Researcher: The target is a bacterial acylphosphatase: MSKENLKHLTVKIYGRVQGINFRSSAREEAENLNIKGFVRNERDDSVLIEAEGTKENLEELLAWCKKGPLRAEVERVEIEEKDIVGYKNFEIQYS

The starting binder is a nanobody, numbered sequentially along its chain: EVQLVESGGGLVQAGGSLRLSCVASGITIATADMAWYRQPPGNERDWVATIFGEITLYADSVKGRFTVSRDNAKNTLYLQMNSLEPEDTATYYCWDIDNRIWGQGTLVTVSS

Here is the predicted structure of the unmutated complex.
């Protein structure tokens, strides 16, 4: 029963992470991992990911987030657990 | 039912080291997702480090100096703190991410 393994993580990624295709790369990683939610640039120059998936797949997403895409310089990744929302897809949110 | 008890705090000189322990009951540390937070005197609680599965994450202010680890045999989470600075002075709390349970905290004072 896969629903018992679903978690929702809020992930904030700090560093030189905006303007370098972080959001599109994050969507590709999330889709490959069957993770639902969204990614968005934040006013404080961080990238926000809301991610729902199994613990195992969320671990793989976090491992990717520590490096990001080729041009990224990820300095810090913070996570917080939230209640399941039930996202159906993984989207890039703008603004 | 879930209890977290921090220990290992104390007074230490700048440049010194300290290892904090978080002994758990009601959960299994080997599989638990855990974090360390700290609350400097008169300030908000700040995130310090997280261990989620096998992934470890650190705040910029502690990266390279602090290490989170598990001791599964003792059902204990550790925070090894090296090269301590006065701004590391705080009450340190462990946090169980899934159950949303705090420990009671252990005070670390770093003097110059």
């Amino acid at each position: 029963m896969s629903k018992e393994n679903l978690k929702h993580l809020t992930v904030k990624i700090y560093g030189r992470v905006q303007g370098i295709n972080f959001r599109s790369s994050a969507r590709e990683e999330a889709e490959n991992l069957n993770i639902k939610g969204f990614v968005r640039n934040e006013r404080d120059d961080s990238v926000l990911i809301e991610a729902e998936g199994t613990k195992e797949n969320l671990e793989e997403l976090l491992a990717w987030c520590k490096k990001g895409p080729l041009r990224a310089e990820v300095e810090r990744v913070e996570i917080e657990e939230k209640d399941i929302v039930g996202y159906k897809n993984f989207e890039i949110q703008y603004s | 039912e879930v209890q977290l008890v921090e220990s290992g705090g104390g007074l230490v000189q700048a440049g010194g080291s300290l290892r904090l322990s978080c002994v758990a009951s009601g959960i299994t540390i080997a599989t638990a997702d855990m974090a360390w937070y700290r609350q400097p005197p008169g300030n908000e609680r700040d995130w310090v480090a997280t261990i989620f599965g096998e992934i470890t994450l650190y705040a910029d202010s502690v990266k390279g100096r602090f290490t989170v680890s598990r001791d599964n045999a003792k059902n204990t989470l550790y925070l090894q703190m090296n090269s301590l600075e006065p701004e590391d002075t705080a009450t340190y709390y462990c946090w169980d991410i899934d159950n949303r349970i705090w420990g009671q905290g252990t005070l670390v004072t770093v003097s110059s």

Modeller: All structures and effects on binding here are computed predictions, presumably reasonable but not measured.

Researcher: Does the binder's Leu57Ile mutant hold onto the target as well as the starting design?

Modeller: No, it is predicted to hold less well. Leu57, in the CDR2 loop, rests against the target's Lys66 and Val77. With isoleucine, the binder has no reliable placement, perhaps because branching nearer the backbone fits poorly here.

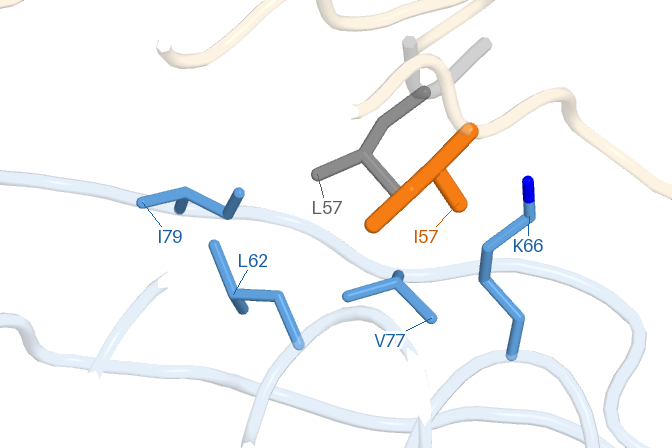
Leu57Ile, with the old side chain gray, the new one orange, and target Leu62, Lys66, Val77 and Ile79 blue. The close-ups each come from a single predicted structure, whose polar contacts are dashed; the text counts only contacts that most of the models share.

Researcher: Is it true, as my colleague thinks, that Asp98Thr binds more poorly, or is it otherwise?

Modeller: It is predicted to bind far more strongly, and becomes the best design so far. Asp98, in CDR3, forms a salt bridge with target Lys7 and a backbone hydrogen bond to target Glu81, but sits near that glutamate's negative charge. Threonine gives up the bridge, while hydrogen-bonding to Glu81 and packing against it. Relief of repulsion probably outweighs the loss.

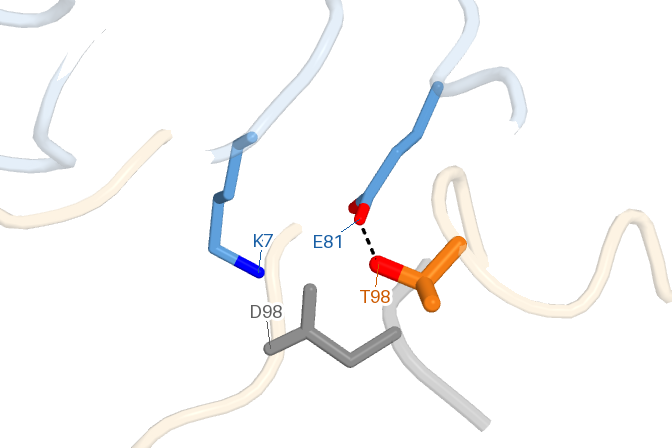
Asp98Thr with target Lys7 and Glu81.

Researcher: Pick the word for binding when Ile55Thr is added: stronger or weaker?

Modeller: Weaker, in the prediction. Ile55, in CDR2, lies against target Glu59, whereas threonine meets target Ile79 with the binder docked differently. The larger, nonpolar side chain may help seat the loop.

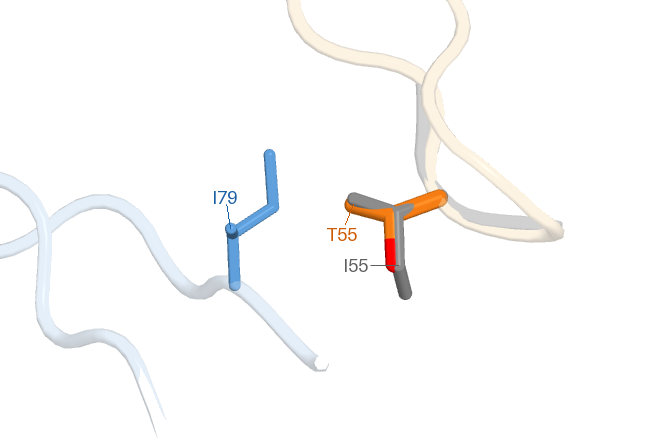
Ile55Thr with target Ile79, the old binder overlaid on the new pose.

Researcher: Is Thr98Arg worth pursuing?

Modeller: No, predicted binding is far worse. Threonine's hydrogen bond to target Glu81 is given up, and no convincing complex emerges. Arginine could in principle pair with that glutamate, but it may be too long, or be repelled by target Lys7.

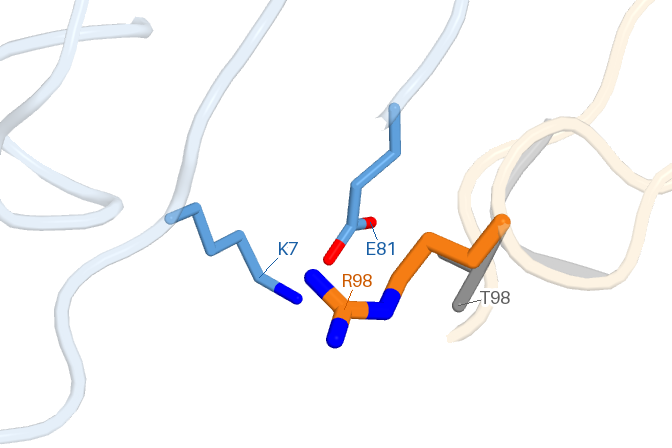
Thr98Arg overlaid on the earlier pose, with target Lys7 and Glu81.

Researcher: Would you keep Gly53Ser or drop it?

Modeller: Drop it; modelled binding suffers badly. Gly53, in CDR2, only grazes target Lys55 and Glu59, yet the serine mutant cannot be placed with confidence. The loop may need a backbone shape that glycine adopts most easily.

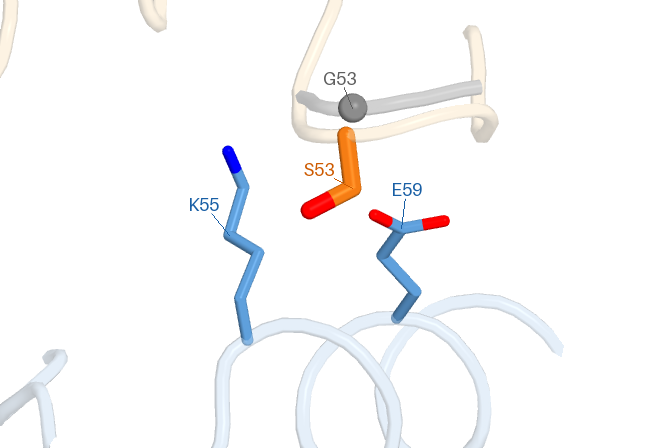
Gly53Ser overlaid on the earlier pose, with target Lys55 and Glu59.

Researcher: Does Arg100Lys hold on as well as the best design so far?

Modeller: Yes, and even better by prediction, so it is carried forward. Arg100, in CDR3, packs and forms a salt bridge with target Glu80, and hydrogen-bonds to the backbone of target Glu81. Lysine keeps only that hydrogen bond. Elsewhere, binder Ile55 gains contact with target Ala63, while binder Ile97 leaves Glu80. These contacts do not clearly explain the gain.

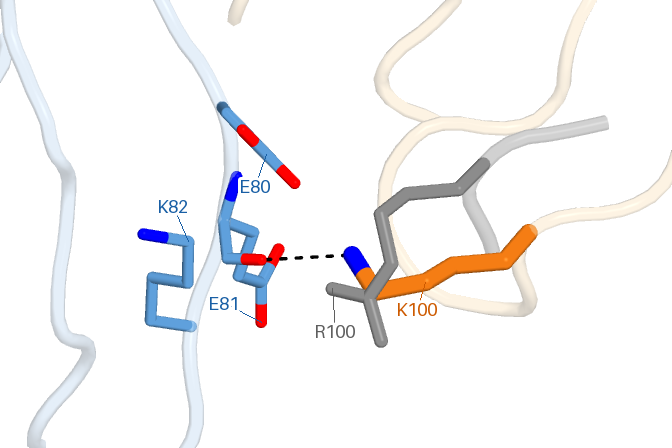
Arg100Lys with target Glu80, Glu81 and Lys82.

Researcher: My colleague thinks Phe52Gln weakens binding. What is your opinion?

Modeller: The prediction agrees, by a wide margin. Phe52, in CDR2, nestles among the target's Leu9, Leu62 and Ile79, and also touches its Lys7, Lys55 and Glu59. Glutamine yields no dependable docking, probably because a polar amide covers this hydrophobic patch poorly.

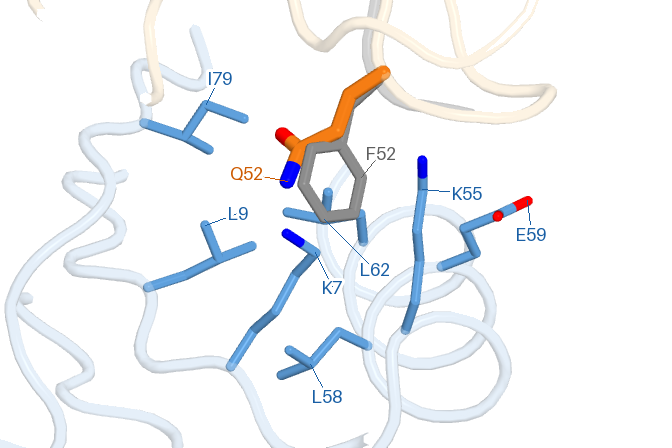
Phe52Gln overlaid on the earlier pose, with target Leu9, Leu58, Leu62 and Ile79.

Researcher: Stronger or weaker with Ile97Asn?

Modeller: Much weaker, as modelled. Ile97, in CDR3, leans on target Glu81, and asparagine leaves the binder's position uncertain. Glutamate has a nonpolar stem, which may favor a hydrophobic neighbor.

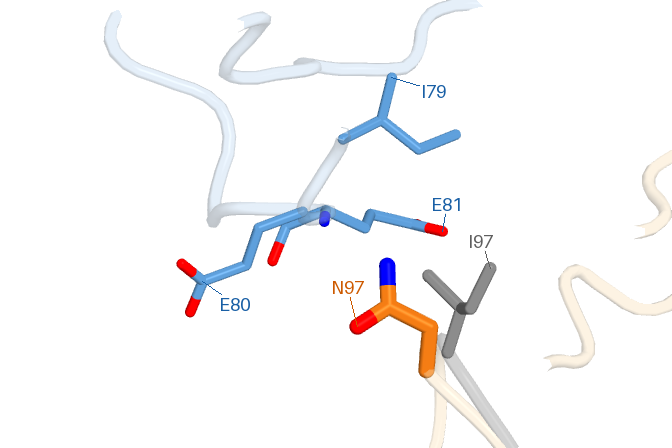
Ile97Asn overlaid on the earlier pose, with target Ile79, Glu80 and Glu81.

Researcher: Is Ile97Lys worth pursuing?

Modeller: No, it is expected to bind far worse. Lysine might seem a natural partner for target Glu81, but no credible complex results. Isoleucine's packing there apparently matters more than an opposite charge.

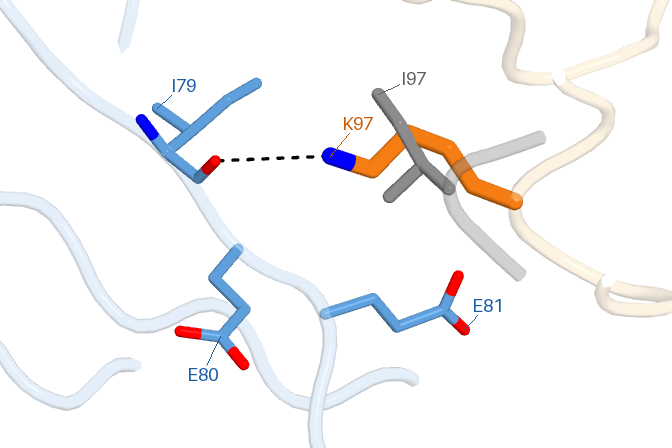
Ile97Lys with target Ile79, Glu80 and Glu81.

Researcher: Keep or drop Phe52Lys?

Modeller: Drop it; predicted binding falls steeply. Without the ring against target Leu9, Leu62 and Ile79, the binder finds no clear seat. Burying a positive charge there, near target Lys7 and Lys55, is probably costly.

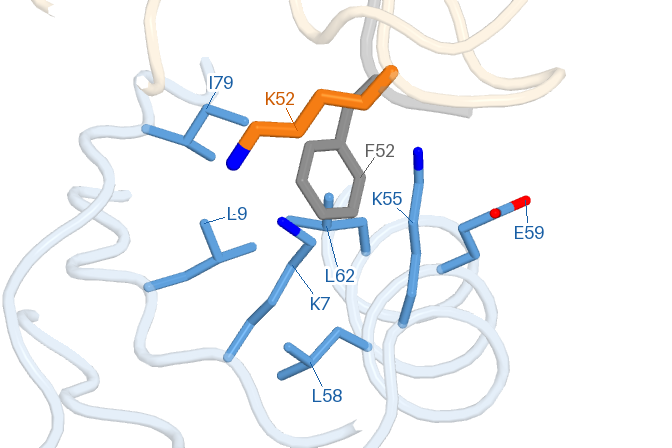
Phe52Lys overlaid on the earlier pose, with target Lys7, Leu9, Lys55, Leu62 and Ile79.

Researcher: Does the Ile55Tyr mutant hold on as well as before?

Modeller: No, its computed hold is far weaker. Ile55 now fits against Glu59 and Ala63 on the target's helix. Tyrosine gives no trustworthy placement, suggesting its ring is too bulky.

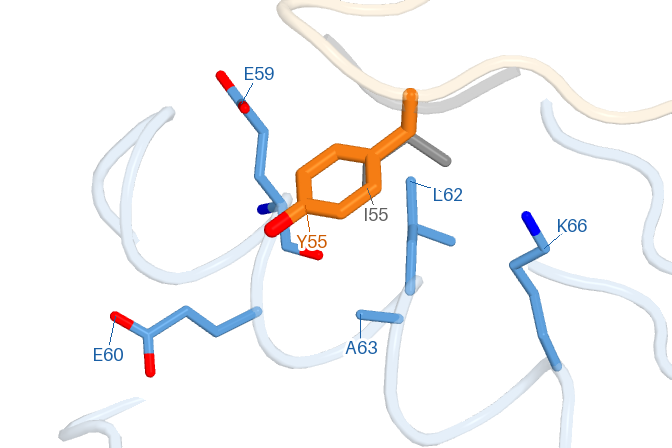
Ile55Tyr overlaid on the earlier pose, with target Glu59, Leu62 and Ala63.

Researcher: Do you share my colleague's view that Gly53Arg binds more poorly?

Modeller: Yes, far more poorly in the prediction. Where glycine hardly reaches the target, arginine packs against its Lys55, Glu56 and Glu59 and forms salt bridges with those glutamates. The contacts look favorable and do not explain the loss. As with serine, the cost may lie in the loop's backbone.

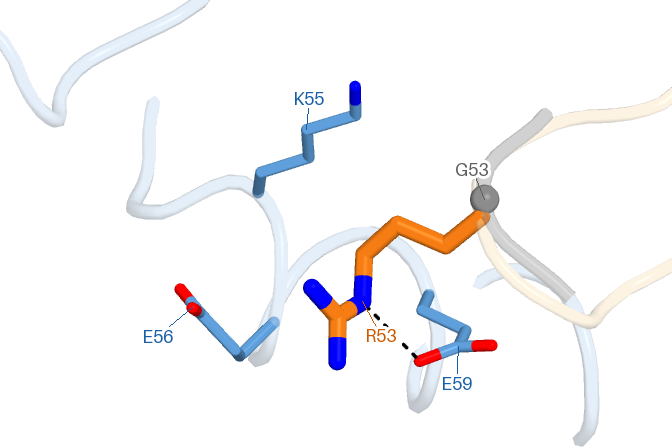
Gly53Arg with target Lys55, Glu56 and Glu59.

Researcher: Which word fits Thr50Tyr: stronger or weaker?

Modeller: Predicted binding is much weaker. Thr50, in CDR2, sits against Ile79 on a target strand. No reliable arrangement appears with tyrosine, which may simply lack room.

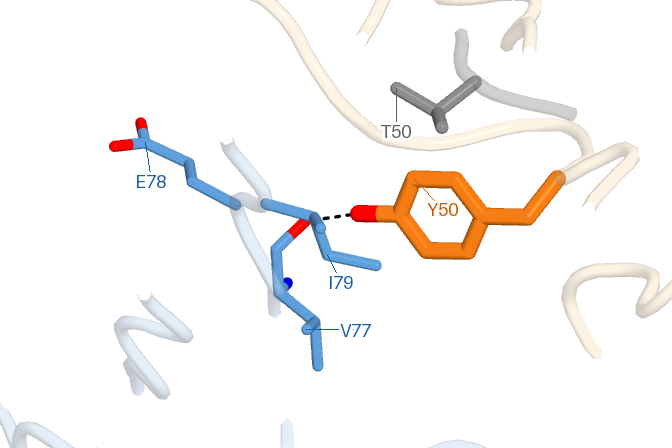
Thr50Tyr with target Val77, Glu78 and Ile79.

Researcher: Is Ile55Thr worth pursuing now that the binder carries Lys100?

Modeller: No, modelled binding is far worse. Isoleucine's packing against target Glu59 and Ala63 dwindles to glancing contact with those residues and target Leu62. The binder shifts, and its Glu54 loses a backbone hydrogen bond to Glu59. Threonine again seems too small or too polar.

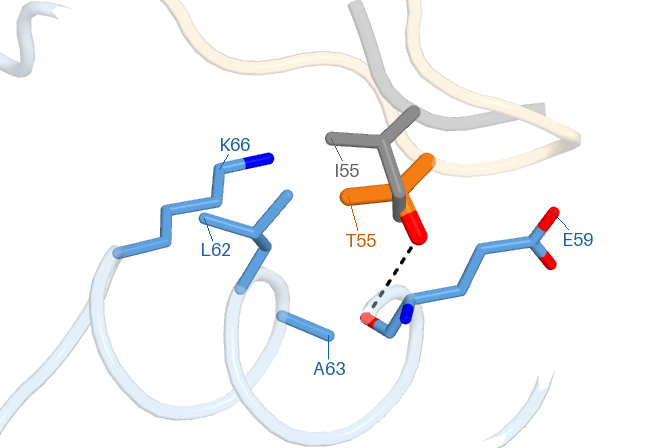
Ile55Thr with target Glu59, Leu62, Ala63 and Lys66.

Researcher: Would you keep Ile97Leu or drop it?

Modeller: Keep it; predicted binding improves greatly, making it the best design so far. Leucine retains isoleucine's contact with target Glu81 and also reaches target Ile79. Its branch lies farther from the backbone, which plausibly extends the hydrophobic packing. In CDR1, Thr31 gains a backbone hydrogen bond to target Lys55 and Asp33 a salt bridge with target Lys7, though framework Trp47 loses contact with target Arg76.

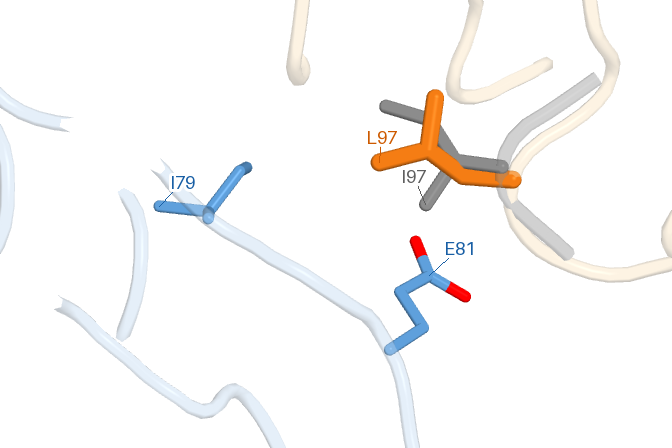
Ile97Leu with target Ile79 and Glu81.

Researcher: Does that design hold on as well with Gly53Asp?

Modeller: No, it is predicted to hold far less well. Glycine's light touch on target Lys55 and Glu59 gives way to an uncertain complex. Repulsion from target glutamates may add to the cost of replacing glycine.

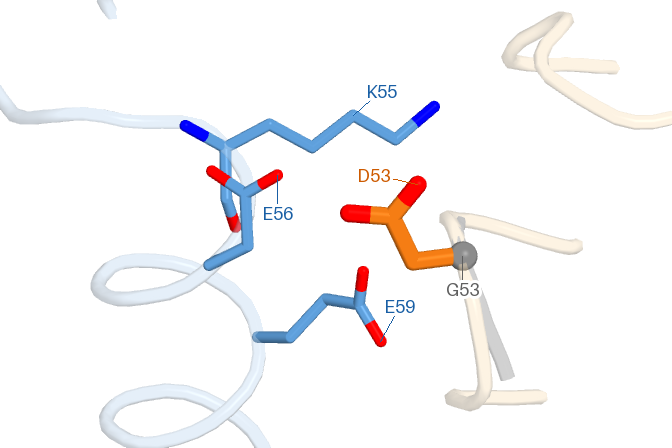
Gly53Asp overlaid on the earlier pose, with target Lys55, Glu56 and Glu59.

Researcher: My colleague expects poorer binding from Phe52Leu. Do you?

Modeller: Yes, computed binding is far poorer. Phenylalanine spans target Leu9, Leu58, Leu62 and Ile79, and leucine produces no convincing fit. Hydrophobicity alone seems insufficient without the ring's size and flat shape.

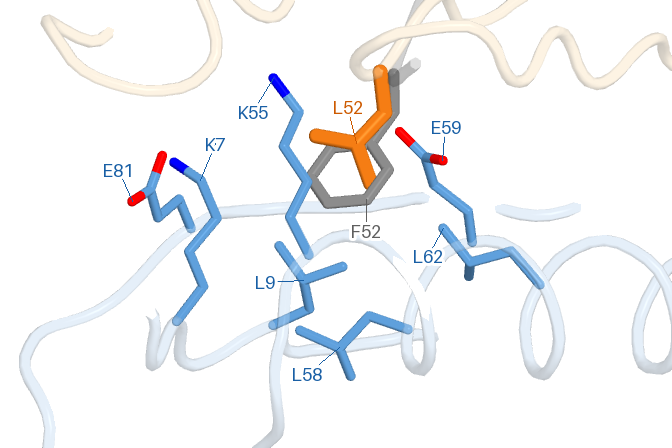
Phe52Leu with target Leu9, Leu58 and Leu62.

Researcher: And Ile55Tyr, with Leu97 in the binder: stronger or weaker?

Modeller: Much weaker, by prediction. Ile55 here contacts target Glu59, Leu62 and Ala63, and tyrosine again leaves the docking unresolved. The space beside the helix probably remains too tight.

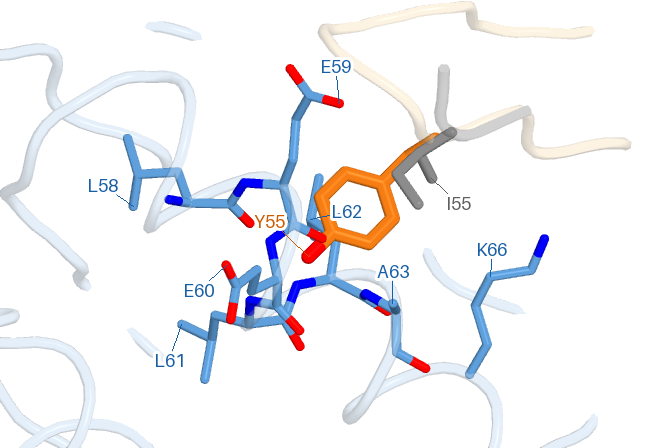
Ile55Tyr overlaid on the earlier pose, with target Glu59, Leu62 and Ala63.

Researcher: Which design is best overall?

Modeller: Ile97Leu+Asp98Thr+Arg100Lys, which has a confidently modelled interface and is predicted to bind far better than the start: EVQLVESGGGLVQAGGSLRLSCVASGITIATADMAWYRQPPGNERDWVATIFGEITLYADSVKGRFTVSRDNAKNTLYLQMNSLEPEDTATYYCWDLTNKIWGQGTLVTVSS

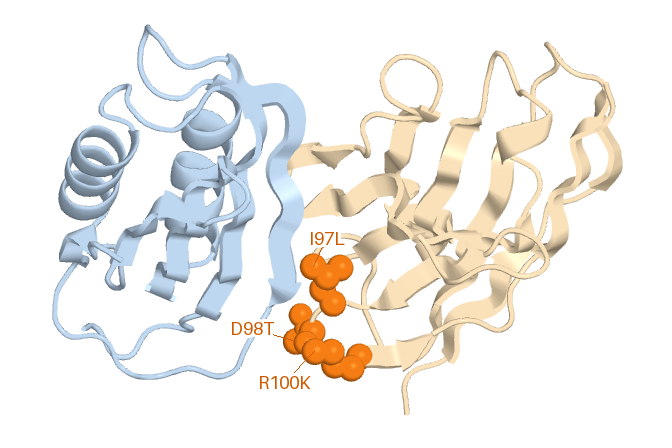
The final complex, with the target pale blue, the binder pale orange, and the side chains of Ile97Leu+Asp98Thr+Arg100Lys as orange spheres.

Researcher: What does this target want from a binder?

Modeller: The predictions favor closely fitted packing across its helix and neighboring strands. In the binder's CDR2, that means aromatic Phe52 on the hydrophobic patch, medium-sized nonpolar Ile55 against the helix, Leu57 beside target Val77, compact Thr50 on target Ile79, and glycine at 53. In CDR3, they favor Leu97 reaching target Ile79, small neutral Thr98 bonding to target Glu81, and lysine over arginine at 100. The binder's Asp33 adds salt bridges to target Lys7 and Lys55, though no mutant tests it.

They disfavor losing the ring at 52, replacing Gly53, bulky rings at 50 or 55, polar side chains at 55 or 97, and either charge at 98. Although this target surface is rich in glutamates, adding positive charge at 52, 53, 97 or 98 sharply weakens predicted binding, so fit appears to matter more than charge matching.